A single histidine set among methionines marks this site on the copper chaperone PCu(A)C, a protein that carries copper.

Target sequence: MMIKSTPTPALMIAALMGLAACNPSSEPKTDAEGGQAAAVVAADAWCRPSPNGAKAGGCYVTLTAATDDRLTGGSTPRAGMVQVHEMKTENGMMTMGEMAQGLPLPAGEAVALAPGGTHLMLMELTAPLVAGETVPLTLNFADAAPVTVQAKVRQPSAAGTDHGAH

That histidine is H85. Around it lie M81, M87, M93, M94, M96, M121 and M123, a broad apolar surface. The rim is different: R48 and K55 bring positive charge, E124 brings negative charge, and P49 and P51 offer flat, greasy loop surface. A binder here has to satisfy both the methionines and the rim.

The binder is a minibinder of three helices. Helix 2 supplies most of the contacts, with help from helix 1 on the loops and helix 3 near M93 and M94.

Starting binder: DEEEEERFILEIFLQAAPILRAIANSDYSPDEIQIEILEFIEWAEYKFDKHGRGSYRGKRIVREILRYFRRILKALQQ

Modelled complex:
């Protein structure tokens, strides 16, 4: 059994490399962590499957902004345009319409897009949205940097679709 | 431009067909049908606005298609 600890001269040399750990411009601005990890956090992104031949579809996401902001639109390679739409009641009828000023995101509040409420409308789909696919969505904000998420194409939740109906 | 208008009208008909098929096959719940009809109407109105100088007959055809779907939507919402 070896009991004699050799002096660790090699470890003392490692201390000389302490400047190498700081040789970057002392502040690695590698991401948004200097200010925030993400100014808007996106979760639970998904899209409904579309009928064959349909040129429009709907996607949903839950957004939490660190400071007051607005969701203004988005983009995807799967469509020619992405707009923020809301359900409205006009003359006793529910209709959809574009939110030209975007969807407000109050600081720290989770805002859920859902069927029957606010949604991302995909216009001019390049191909039908098929259950099991993943759709890359880039979300644009009035103040924050864009966020890209992967939206799963799936049916509404198995509980009969209540979880998004607010 | 008559040929572009005809392609637009054809596109409207082609987009109506999958919704009618979904209704006929009972593939969707009433709520899902409502959402699909609203998306179709909004898409069709967007396309119509881009072609806002279409012929009188073309505009009339598109309005009749949308009117039909709005009647279905009203029935689903009642």

Structures and outcomes alike in this document are computed predictions; none has been measured at the bench. Each step is judged against the baseline, the best design so far.

### Step 1: L73→Y

The L73→Y variant is predicted to lose affinity for the target. In the baseline, the binder's L73, on helix 3, only grazes the target's M94. With Y73 the model no longer settles on a reliable placement, so no new contacts can be read. One possible reason is size: tyrosine is bulkier than leucine and may not fit here. The baseline stays as it was.

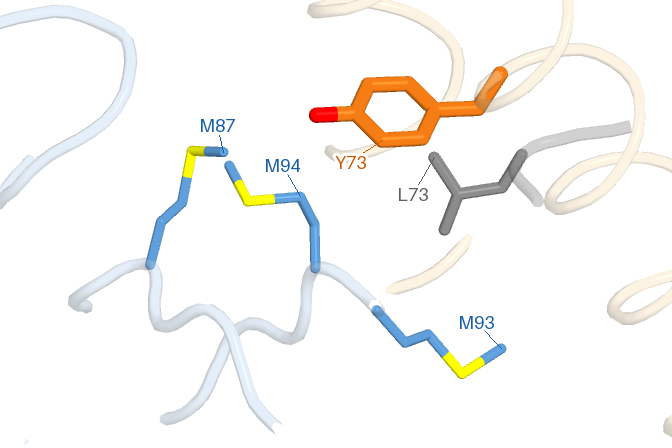
L73→Y near the target's M87, M93 and M94, with the old side chain in gray, the new one in orange and the target residues in blue. Each close-up shows one of several predicted models, with close polar atoms joined by dashes; the description keeps to bonds found in a majority of the models.

### Step 2: I35→S

Incorporating I35→S is predicted to reduce affinity. The binder's I35 sits on helix 2 and rests against the target's P115. Once it becomes serine, the predicted complex loses its definition. Serine is small and polar, so it probably cannot replace the greasy surface that isoleucine offers. I35 is kept.

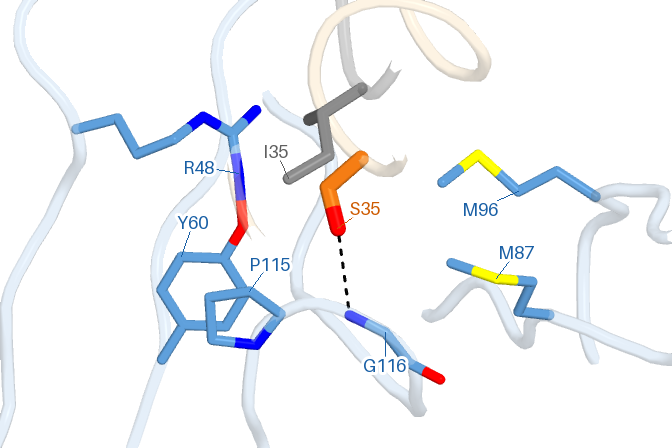
I35→S with the target's R48, Y60, M87, M96, P115 and G116.

### Step 3: E42→P

Flagging E42→P: probably far looser than the baseline, by prediction. E42 lies within helix 2 of the binder, against the target's H85, M96 and M121. With P42 the model finds no dependable way to dock the two chains. Proline disrupts helices, and helix 2 carries most of the interface, so the likely damage goes well beyond one side chain. The mutation is dropped.

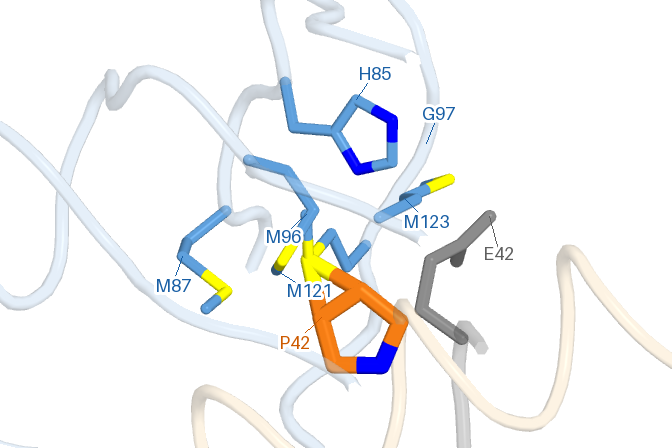
E42→P with the target's H85, M87, M96, G97, M121 and M123.

### Step 4: E39→M

Against the baseline, the E39→M variant ties on predicted affinity. E39, on helix 2, forms a salt bridge with the target's R48 and also lies against G57, M96 and M121. M39 gives up the salt bridge, keeps those three neighbors and adds A56. Elsewhere, the binder's I35 now reaches R48. The added apolar contact may offset the lost charge pairing. A tie does not displace the baseline, so E39 remains.

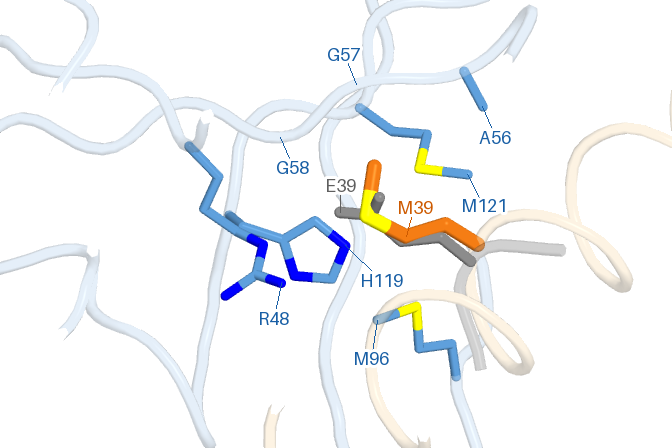
E39→M with the target's R48, A56, G57, G58, M96, H119 and M121.

### Step 5: K74→F

Should K74→F be made, recognition of the target is expected to continue unaltered. K74 is on helix 3 and lies against the target's M93. F74 touches the same methionine and nothing more. Both side chains are long enough to cover M93, which may be why the swap makes so little difference. The baseline keeps K74.

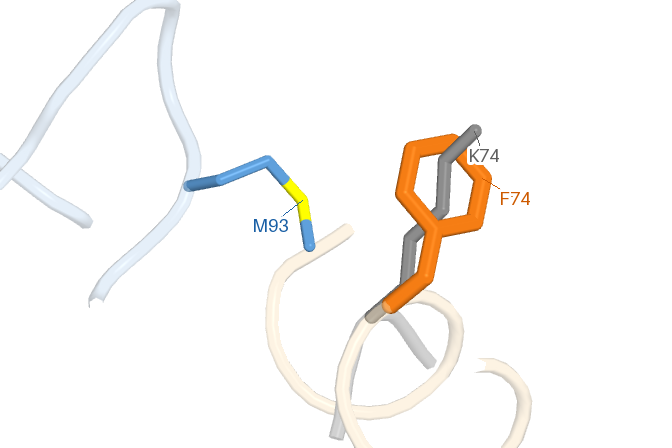
K74→F beside the target's M93.

### Step 6: E11→D

The E11→D variant is predicted to keep the affinity of the baseline. E11, on helix 1, sits close to the target's E124, where two negative charges face each other. Aspartate has the same charge on a shorter side chain, and D11 makes no steady contact with the target. The predicted tie suggests that this mild repulsion costs little in the first place. E11 stays.

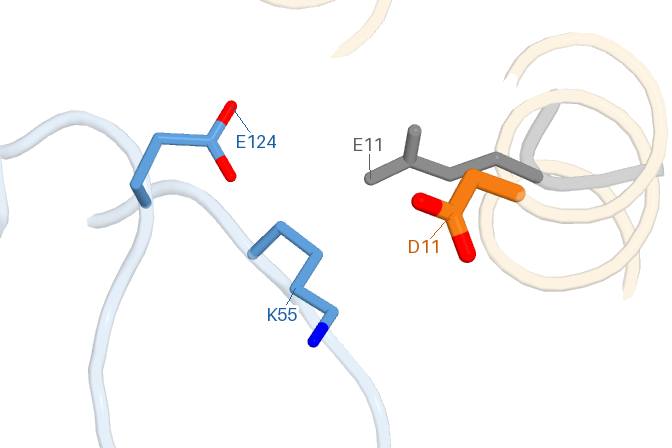
E11→D with the target's K55 and E124.

### Step 7: Q77→S

Incorporating Q77→S is not expected to alter affinity. Q77, on helix 3, lies on the target's M93 and M94, and its side chain hydrogen-bonds to the backbone of M94. The shorter S77 loses that bond and makes only slight contact with G92, M93 and M94. Since the prediction holds level, the glutamine's contacts probably contribute little here. Q77 is retained.

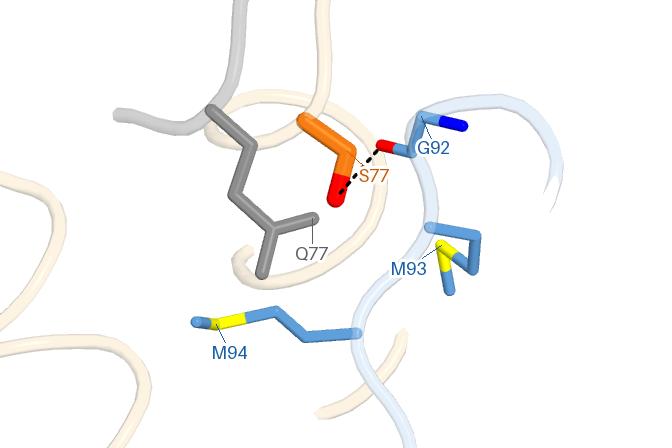
Q77→S with the target's G92, M93 and M94.

### Step 8: E39→W

Flagging E39→W: probably indistinguishable from the baseline, by prediction. The binder's E39 again gives up its salt bridge with the target's R48. W39 spreads over R48, G57, G58, M96, H119 and M121, and hydrogen-bonds to H119. That is a wider footprint than glutamate had, yet no gain is predicted. The large aromatic surface may simply pay back what the lost charge pair cost. E39 stays in the baseline.

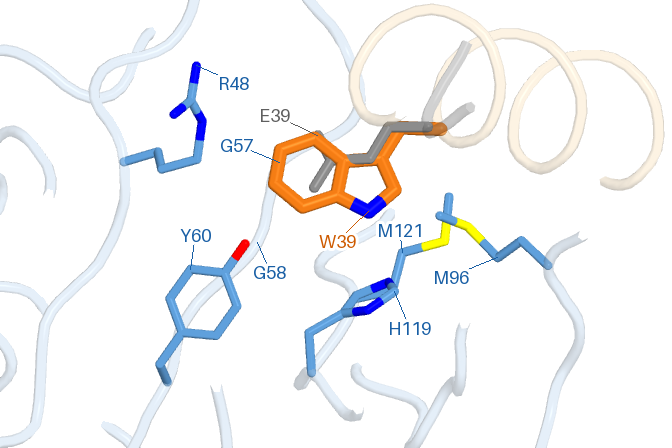
E39→W with the target's R48, G57, G58, Y60, M96, H119 and M121.

### Step 9: E32→G

Against the baseline, the E32→G variant loses on predicted affinity. E32, on helix 2, makes only slight contact with the target's Q155 and P156, so the contacts alone do not account for the drop. With G32 the model offers no trustworthy placement. Glycine is flexible and tends to weaken helices, which is a plausible cause. E32 is kept.

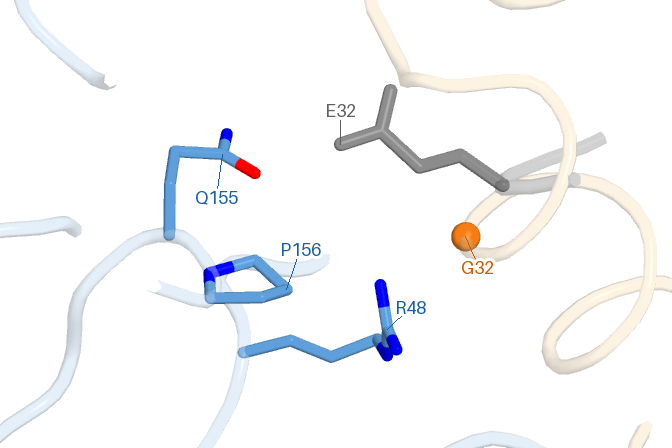
E32→G with the target's R48, Q155 and P156.

### Step 10: Q34→Y

Should Q34→Y be made, recognition of the target is predicted to deteriorate. Q34, on helix 2, just reaches the target's M94. Y34 leaves the complex without a clear predicted arrangement. The slight original contact does not explain the loss; the extra bulk of tyrosine may be at fault. The baseline is unchanged.

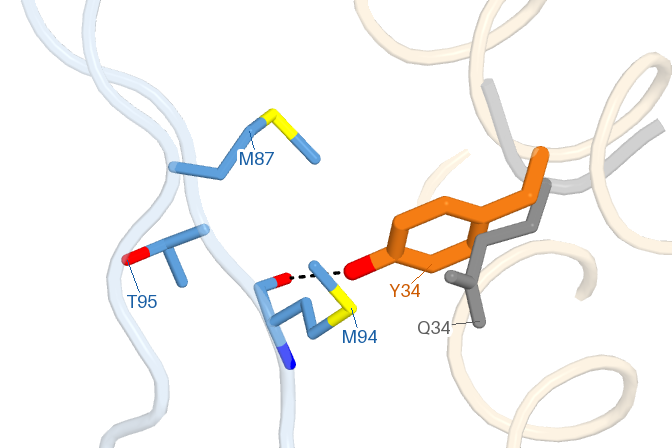
Q34→Y with the target's M87, M94 and T95.

### Step 11: E42→L

The E42→L variant is predicted to keep the affinity of the baseline. The binder's E42 lies against the target's H85, M96 and M121. L42 lets go of H85 but still covers both methionines. An apolar side chain suits methionine, which may make up for the lost contact. It also shows that removing the negative charge here is tolerated in the model. E42 stays, since nothing is gained.

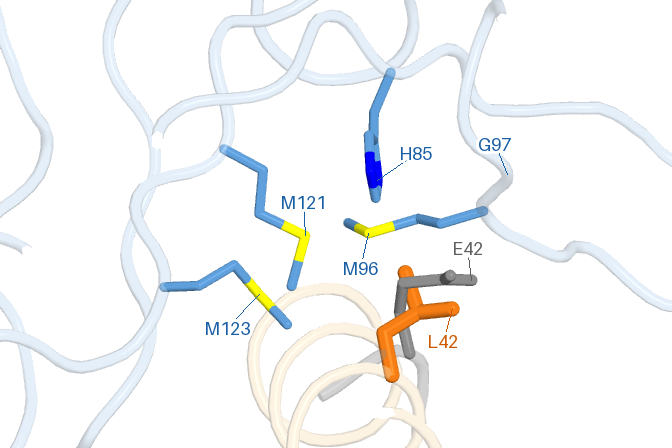
E42→L with the target's H85, M96, G97, M121 and M123.

### Step 12: E36→Y

Incorporating E36→Y is predicted to boost affinity. E36, on helix 2, forms a salt bridge with the target's R48 and lies against P51. Y36 loses the salt bridge but keeps P51. Nearby, the binder's P18 now meets G53 and its I35 meets R48. An aromatic ring generally suits proline better than a charged carboxylate does, and that may outweigh the lost pairing. Y36 is carried forward in the new baseline.

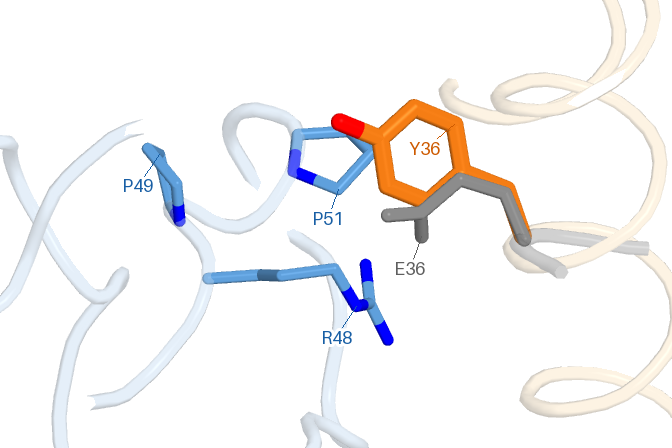
E36→Y with the target's R48, P49 and P51.

### Step 13: E39→M

Flagging E39→M, now alongside Y36: probably indistinguishable from the baseline, by prediction. Here the binder's E39 holds the target's R48 in a salt bridge, and its side chain hydrogen-bonds to the backbone of G58. M39 loses both but stays on G57, M96 and M121, while I35 picks up M87. As before, apolar contact with the methionines may balance the polar losses. E39 remains.

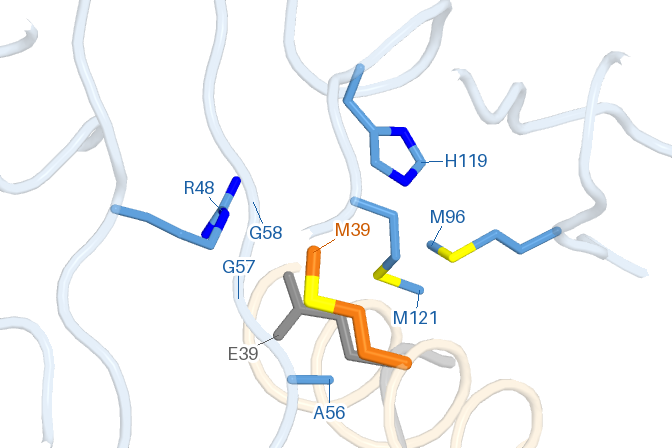
E39→M with the target's R48, A56, G57, G58, M96, H119 and M121.

### Step 14: Q15→I, E39→L and E42→L

Against the baseline, the variant with Q15→I, E39→L and E42→L loses heavily on predicted affinity. Q15, on helix 1, lies on the target's K55, and its side chain hydrogen-bonds to the backbone of G53 and K55. E39 pairs with R48 and bonds to the backbone of G58, while E42 covers H85, M96 and M121. With all three replaced, no convincing complex is predicted.

The likely problem is losing so many polar partners at once. The step cannot say which mutation matters most, although E42→L alone tied on the earlier baseline. None is carried forward.

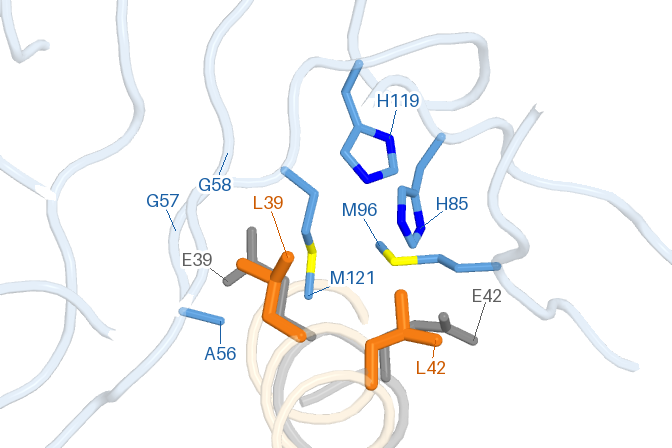
E39→L and E42→L with the target's A56, G57, G58, H85, M96, H119 and M121.

### Step 15: I19→L

Should I19→L be made, recognition of the target is predicted to improve by a large margin. I19, on helix 1, has no steady contact with the target. L19 reaches P51, while the binder's P18 lets go of G53. Leucine and isoleucine match in size and greasiness and differ only in shape, so shape probably matters here. One new contact traded for another does not explain so large a gain. L19 joins Y36 in the new baseline.

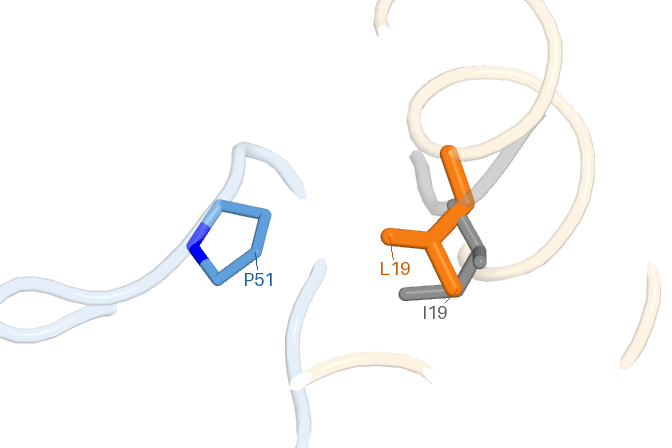
I19→L beside the target's P51.

### Step 16: E39→L

The E39→L variant is predicted to keep the affinity of the baseline. In this baseline, the binder's E39 no longer pairs with the target's R48, though its side chain still bonds to the backbone of G58. L39 loses that bond and stays on G57, M96 and M121. Greasy contact with the methionines again seems to be fair exchange for a polar one. E39 is kept.

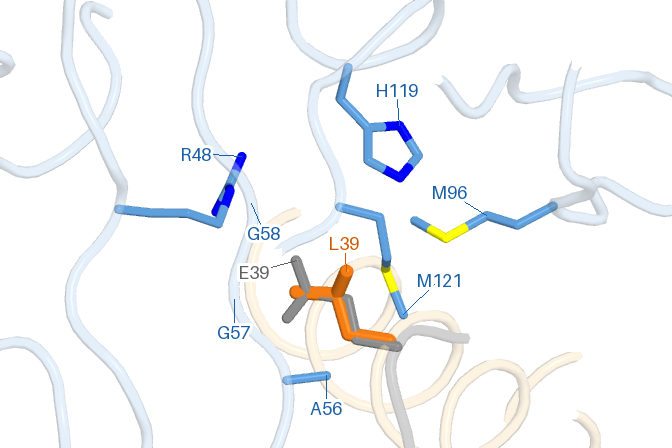
E39→L with the target's R48, A56, G57, G58, M96, H119 and M121.

### Step 17: E32→D, E39→M and K74→R

Incorporating E32→D, E39→M and K74→R together is predicted to boost affinity. E32 had only grazed the target's Q155; D32 forms a salt bridge with R48. M39 gives up the bond to the G58 backbone and covers G57, G58, M96 and M121. Neither K74 nor R74 holds a steady contact. Elsewhere in the binder, I35 gains M96, L38 gains M87 and R70 gains M93.

The new opposite-charge pair with R48 is a plausible contributor, and E39→M alone only tied on earlier baselines. Still, the three came together, so the gain cannot be assigned. All three are carried forward.

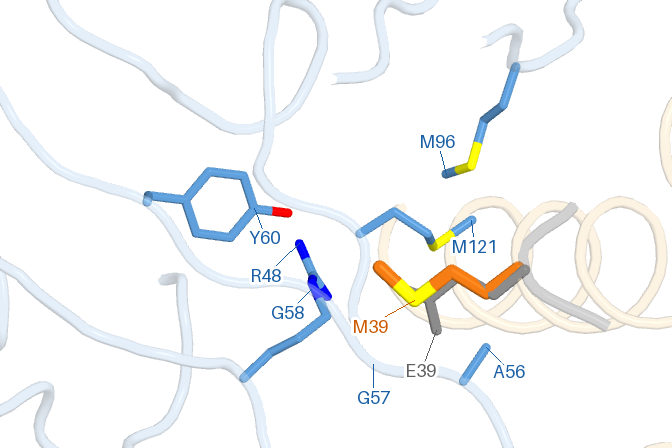
E39→M with the target's R48, A56, G57, G58, Y60, M96 and M121.

This last variant is the best design overall, predicted to bind far better than the starting binder. It carries L19, D32, Y36, M39 and R74.

Final binder: DEEEEERFILEIFLQAAPLLRAIANSDYSPDDIQIYILMFIEWAEYKFDKHGRGSYRGKRIVREILRYFRRILRALQQ

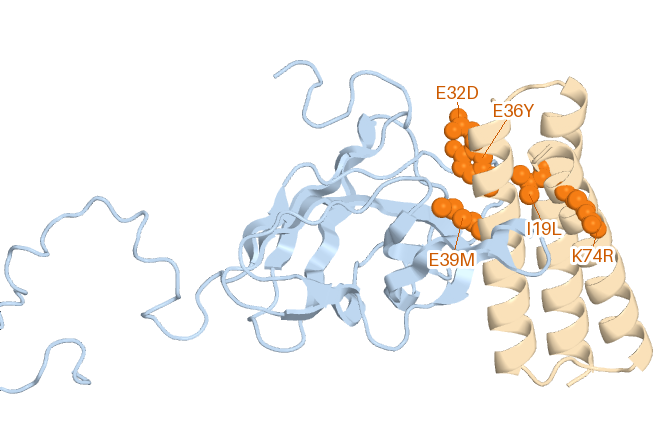
The whole final complex, with the target in pale blue, the binder in pale orange and the side chains that differ from the start as orange spheres.

### What this target wants from a binder

The predictions favor a helix 2 that is greasy toward the methionines and selective about charge at the rim. Position 35 needs an apolar side chain: isoleucine ends up on R48, M87 and M96, and serine fails there. L38 covers M87, M94 and M96, though no step tests it. Position 39 is forgiving, with glutamate, methionine, leucine and tryptophan all level when changed alone. Position 42 accepts glutamate or leucine but not proline.

At the rim, tyrosine at 36 is favored over glutamate, beside P49 and P51. Leucine at 19 brings the largest single gain, for reasons the contacts leave open. An acid at 32 can pair with R48, but that benefit was seen only in combination. W43 and K47 both engage E124, and Y46 covers M81 and M123; these are untested, so keeping them is the cautious choice. Q15 also merits care, since its replacement was tried only within a failing trio.

Positions 11, 74 and 77 tolerate the single changes tried, so they promise little. What the predictions advise against is glycine at 32 or proline at 42 within helix 2, tyrosine at 34 or 73, and stripping several polar contacts at once.